The target is an FHA domain-containing protein from a Verrucomicrobiales bacterium.

Target sequence: MFFLCIYKGKERMIEVERRQIIIGRPSSSLGHPDLNLQPDKNVSRRHARIFLKDGCYWIEDLGSRLGVLVNGLRVKDPRRVTFGDRILIGRTEVRMVSTELQK

Starting antibody Fv, numbered sequentially along each chain: VH: QVQLVQSGAEVKKPGSSVKVSCRASGGTFSDYAYSWVRQAPGQGLEWMGGIDLEYGTIHYAQKFQGRVTITADASTSTAYMELSSLRSEDTAVYYCARGGAEYYTRNRKAASSLSYWGQGTLVTVSS VL: AIRMTQSPSSVSASVGDRVTITCRASQSIKIFVAWYQQKPGKAPKLLIYSALLLESGVPSRFSGSGSGTDFTLTISSLQPEDFATYYCQQAFSYPITFGPGTKVDIK

Computed backbone of the complex, before any changes:
Amino acid sequence: MFFLCIYKGKERMIEVERRQIIIGRPSSSLGHPDLNLQPDKNVSRRHARIFLKDGCYWIEDLGSRLGVLVNGLRVKDPRRVTFGDRILIGRTEVRMVSTELQK
Amino acid sequence: QVQLVQSGAEVKKPGSSVKVSCRASGGTFSDYAYSWVRQAPGQGLEWMGGIDLEYGTIHYAQKFQGRVTITADASTSTAYMELSSLRSEDTAVYYCARGGAEYYTRNRKAASSLSYWGQGTLVTVSS
Amino acid sequence: AIRMTQSPSSVSASVGDRVTITCRASQSIKIFVAWYQQKPGKAPKLLIYSALLLESGVPSRFSGSGSGTDFTLTISSLQPEDFATYYCQQAFSYPITFGPGTKVDIK
């Protein structure tokens, strides 16, 4: 899976090969997240999780300081996300990118 | 408003060298990679090499290894390409281009697309 | 180095036609393909990056698809300003390489 990450106008396309994806910043005690959003210091070390459940992708806030927004709406409980949804984590915009045709 | 402005056209003799400049504006110069791409008359695009200022790496196409030198000057926001031992088949338009979105695989940084291009510099090599 | 091929080498088409250009890589390059439009005497212009993402300011009639080794650029309804040469480029590894180009001419 690929993630388009936009921070201060700079675009990064990042490949992640996991069923559950921890999004955050690295730390000495917790190691590296699956999706590393350094250099964004507004991102918690373990900020959010994207996971596959019942054939759909879901996003969950892991107790982050700034929360998670999906298309401008705060995530309080795990909710569905799909390709092209605008996920805000810290000051970084994140989108899942599909390499296959979607319905 | 990213702009890449190249030095003017040049006419050179075989065996000489040419140095083309590429002045970047509209961003932080040292955050990007810059490539040199040439196009001979009626031909396709040929990548010569590039410099990644963020990571401090330089890559050359094997065909030009030993003849091309790519440098940059952060104080003037200018990239340079020098091609030595010129031949008539080096007659081409020489483009500079700035890298676009950065690509990361799980093992390393990949190359990039080329988002912004200079206007091109015609270099003619004739006796 | 990763070789890129394009098909067809040229196509004659009319305004309003759907045009499809294909690009093949000599090995998997995942989604790391870009497409460029070039008109005579002009620098190339980026249209598509990451196989499918539209560069800012590019008309929505342009689209890209594919992954691995086979990639497609589609112009859904050809316009007069679309007669040009189109190049694919792999961004998977250095050295960067381009396809040989596809010329789209008026019929």

All structures here were modeled, and the binding outcomes were predicted from them rather than measured.

## Design 1

VH Y55V and VH A101V together made predicted binding much stronger, and this design became the running best. VH A101 had only grazed target E11, whereas the larger valine packed against it. VH position 55 made no steady contact either way. Elsewhere, VH R106 gained packing on target E17, while VH E102 lost its salt bridge to target K10 and VL Y49 its hydrogen bond to target E11. Closer packing may explain the gain, though neither change was tested alone.

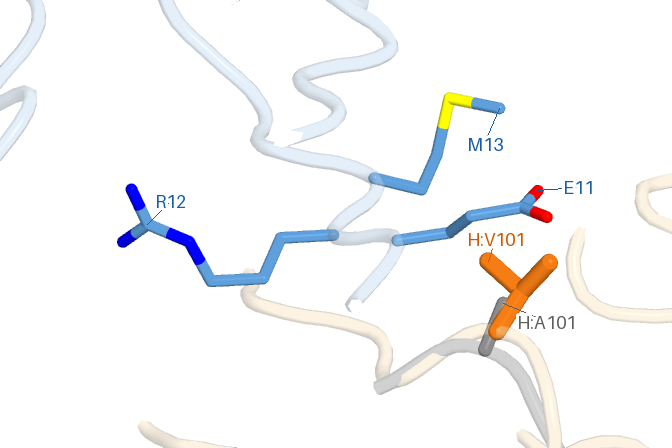
VH A101V beside target E11, R12 and M13, with the old side chain gray, the new one orange and target residues blue. The close-ups each come from a single predicted structure, whose polar contacts are dashed; only those that persist from model to model count as bonds in the text.

## Design 2

The pairing of VH Y103N with VL I31V scored far below the running best. VH Y103 had rested on target M13, which asparagine scarcely reached. VL V31 kept the isoleucine's contacts with target F2 and T99. Aromatic rings suit methionine's nonpolar, sulfur-containing side chain, so losing the ring seemed the likelier cause.

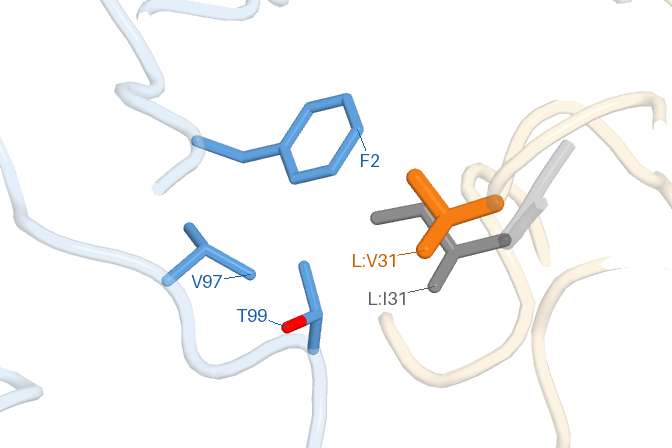
VL I31V with target F2, V97 and T99.

## Design 3

VH Y104W and VL L53R were disfavored by the calculation. Tryptophan preserved the tyrosine's packing on target R12 and I14 and its backbone hydrogen bonds to target M13 and E15. VL L53 had brushed target M13, while its replacement put a positive charge near target R95. Repulsion there may have contributed, as may the loss of VH R106's contacts with target E17.

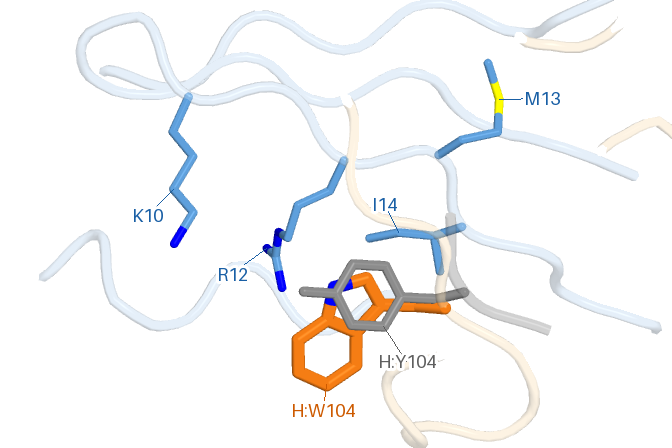
VH Y104W among target K10, R12, M13 and I14.

## Design 4

With VH Y104Q and VL K30H, predicted binding was much weaker. Glutamine retained the backbone bonds and the contact with target I14, but no longer lay against target R12 as the ring had. VL K30 had packed on target F2 and E15 and formed a salt bridge with the latter; histidine offered only a hydrogen bond to that glutamate. Either loss could have mattered.

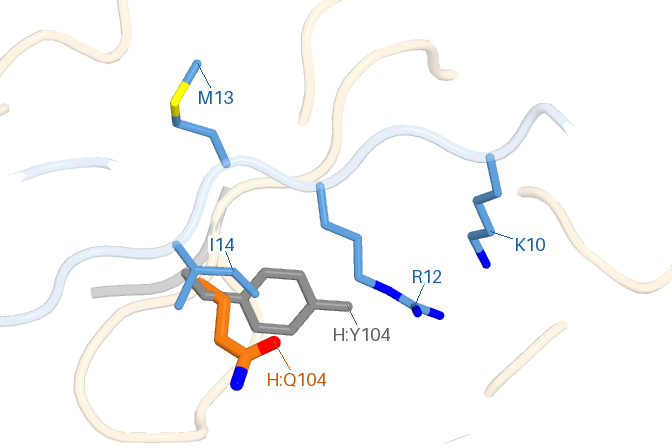
VH Y104Q with target K10, R12, M13 and I14.

## Design 5

Combining VH D31I, VH Y32Q and VL F32E was predicted to destabilize the complex substantially. VH I31 kept the backbone hydrogen bond to target K10 and added packing there, while VH Q32 lost the tyrosine's faint contact with target G9 and K10. VL F32 had packed on target F2, but glutamate found no steady partner. Trading that aromatic pairing for a charge was plausibly the main cost.

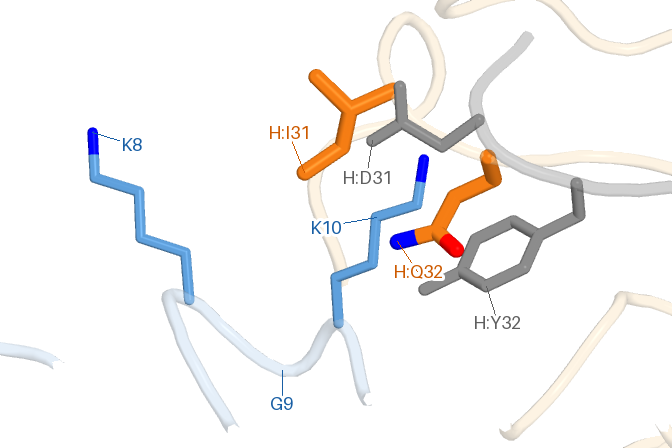
VH D31I and VH Y32Q near target K8, G9 and K10.

## Design 6

VH D31Q, VH E102R and VL F32L were expected to reduce affinity. Both VH positions kept their backbone hydrogen bonds, and VL L32 still packed on target F2. VH R102, however, brought a positive charge close to target K10, suggesting repulsion where the acidic residue had been compatible.

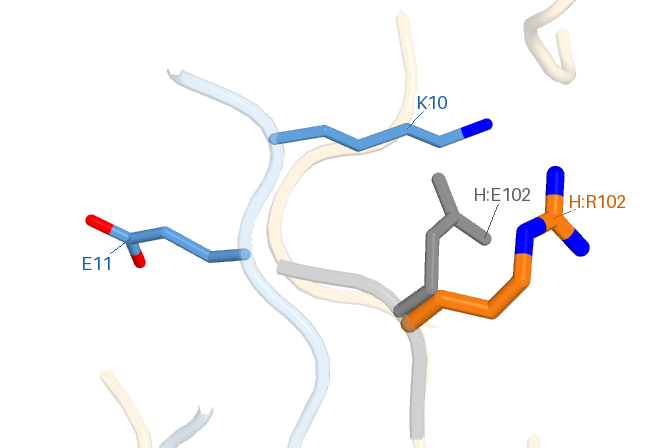
VH E102R beside target K10 and E11.

## Design 7

The design carrying VH Y32K and VH Y103V was strongly disfavored by the calculation. Lysine lost the light contact with target G9 and K10, and valine hardly touched target M13. VH R106 also let go of target E17. Valine's poor contact suggested that VH position 103 needed reach or a broad ring as well as nonpolar character.

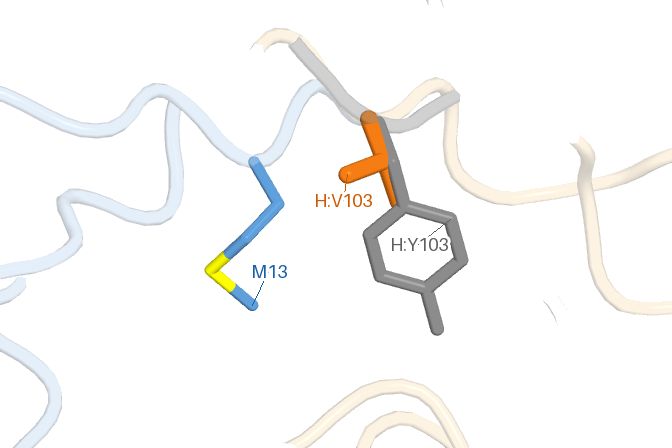
VH Y103V next to target M13.

## Design 8

Predicted binding weakened with VH T105N and VH R106N. VH position 105 remained at the fringe of target E15. VH R106 had made packing contacts and salt bridges with target E15 and E17, plus a backbone hydrogen bond to the former, and asparagine kept none of these. That loss offered a possible explanation, but could not be separated from the neighboring change.

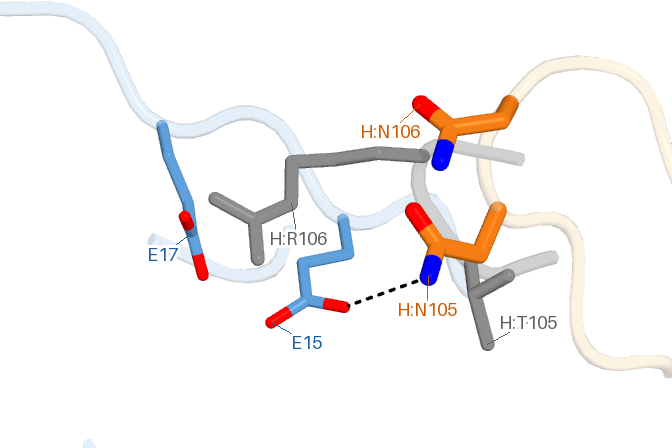
VH R106N and VH T105N with target E15 and E17.

## Design 9

VH R106G and VH S115A were expected to enhance affinity, and both were carried into the new running best. Glycine gave up the arginine's salt bridges but made a backbone-to-backbone hydrogen bond with target E15. VH position 115 had no steady contact before or after. VH V101 gained packing on target R12, and VH E102 recovered its salt bridge to target K10. The arginine thus appeared dispensable, perhaps because flexible glycine let the loop pair with the target strand in a way asparagine had not.

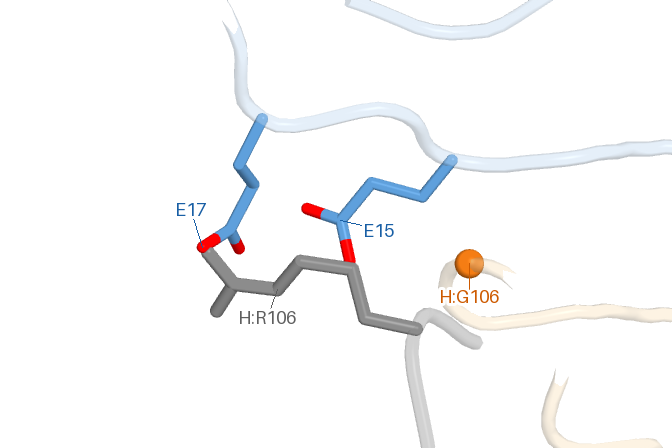
VH R106G with target E15 and E17.

## Design 10

Adding VH D31S and VH Y103K gave a design that scored far below the running best. Serine preserved the backbone bond to target K10, but lysine made only glancing contact with target M13, so length alone did not seem to replace the ring. The bond from VH G106 to target E15 and the packing of VL I31 on target T99 also disappeared.

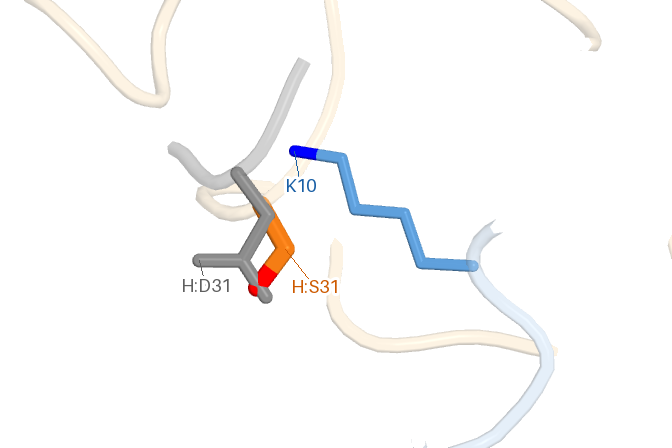
VH D31S beside target K10.

## Design 11

VH V101L and VL F32W were predicted to destabilize the complex greatly. Leucine packed on target E11, R12 and M13, as valine had, and tryptophan kept the contact with target F2 while also reaching target M13. The contacts did not explain the drop, although the larger side chains may have crowded the site.

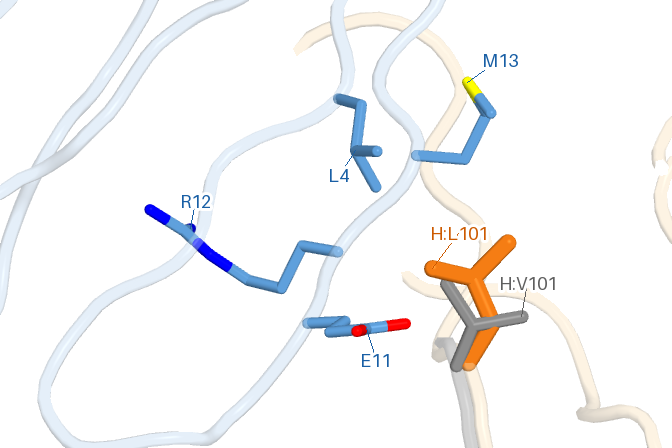
VH V101L among target L4, E11, R12 and M13.

## Design 12

The calculation disfavored VH T105N, VH G106D and VL Y49F as a set. VH N105 still only skimmed target E15, and aspartate lost the glycine's backbone bond to that residue. VL Y49 was hydrogen-bonded to target E11 in the running best, and phenylalanine, lacking the hydroxyl, made no steady contact. Either lost bond could have contributed, as could VH T105N, which design 8 shared.

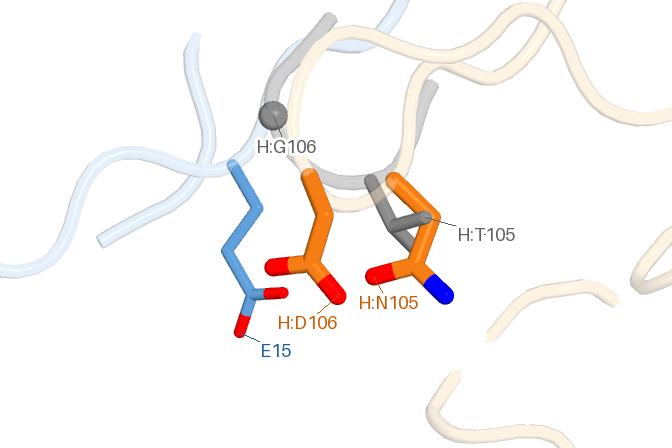
VH G106D and VH T105N near target E15, with the old binder laid onto the new pose.

## Design 13

Together, VH E102Q, VH Y103D and VH G106W were expected to reduce affinity sharply. Glutamine lost the salt bridge to target K10 and the backbone bond to target E11. Aspartate, a poor match for methionine, made little contact with target M13. Tryptophan reached target H32 but gave up the backbone bond to target E15. The cost was probably spread along this loop, CDR-H3.

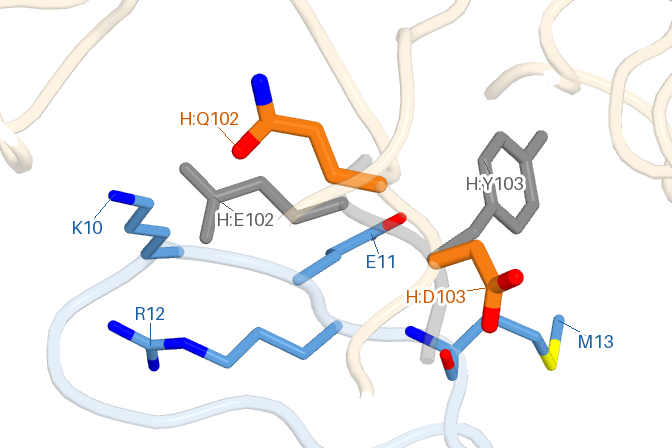
VH E102Q and VH Y103D with target K10, E11, R12 and M13.

## Design 14

With VH A33S, VH T105I and VH R108K, the design scored above the running best and replaced it. VH positions 33 and 108 had no steady target contact before or after, and isoleucine, like threonine, only grazed target E15. VH E54 gained packing on target K10, while VH E102 lost its salt bridge there. These contacts gave no clear reason for the gain; an effect on loop shape was possible.

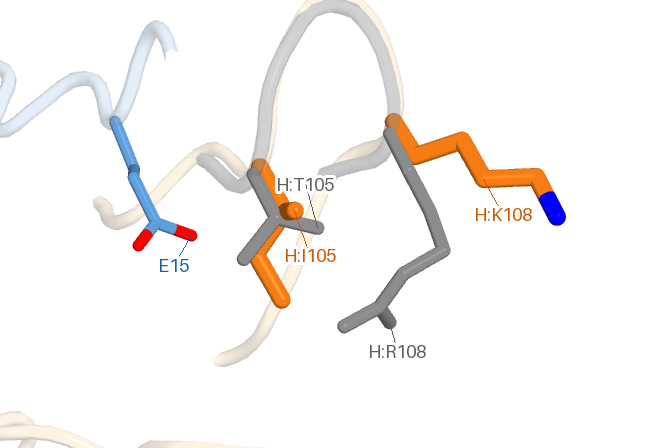
VH T105I and VH R108K shown with target E15.

## Design 15

VH G100P, VH G106K and VL I31T were heavily disfavored by the calculation. Previously, VH G100 had lightly touched target E11, VH G106 had bonded to the backbone of target E15, and VL I31 had packed on target F2. The new binder could not be placed reliably, so its contacts were unknown. Replacing both glycines might have restricted the shapes available to CDR-H3.

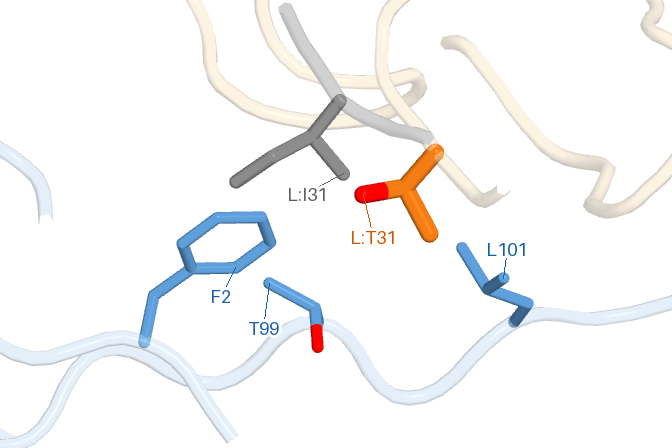
VL I31T with target F2, T99 and L101.

## The resulting design

Design 14 was the best overall, with a confidently modeled interface and much stronger predicted binding than the start. It carried A33S, Y55V, A101V, T105I, R106G, R108K and S115A, all in VH.

Final sequence: VH: QVQLVQSGAEVKKPGSSVKVSCRASGGTFSDYSYSWVRQAPGQGLEWMGGIDLEVGTIHYAQKFQGRVTITADASTSTAYMELSSLRSEDTAVYYCARGGVEYYIGNKKAASSLAYWGQGTLVTVSS VL: AIRMTQSPSSVSASVGDRVTITCRASQSIKIFVAWYQQKPGKAPKLLIYSALLLESGVPSRFSGSGSGTDFTLTISSLQPEDFATYYCQQAFSYPITFGPGTKVDIK

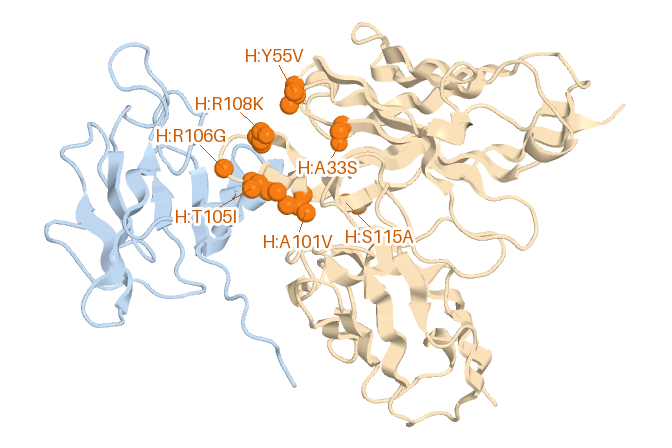
The whole final complex, with the target pale blue, the binder pale orange and side chains that differ from the start as orange spheres.

The predictions favored a CDR-H3 lying along the target strand, with the backbones of VH E102, Y104 and G106 hydrogen-bonded to target E11, M13 and E15. The preferred side chains were a compact valine at VH 101 against target E11 to M13, tyrosine at VH 103 on target M13, and tyrosine at VH 104 across target R12 and I14. Glycine suited VH 106, and VH N107 added a hydrogen bond to target N36.

Around that core, the favored design matched charges and nonpolar surfaces. Acidic VH E54 met target K10, supported by VH Y32 and a backbone bond involving VH D31. Basic VL K30 met target E15 and E17, while VL I31 and F32 covered target F2.

The clearest change to avoid was replacing VH Y103, since every design that did so scored far below the running best. The predictions also went against designs with positive charge near target K10 or R95, added bulk at VH 101 and VL 32, or broken backbone pairing with target E15, and against those replacing VH Y104 or VL K30, I31 or F32. Because changes always came in groups, each single-position preference remained an inference.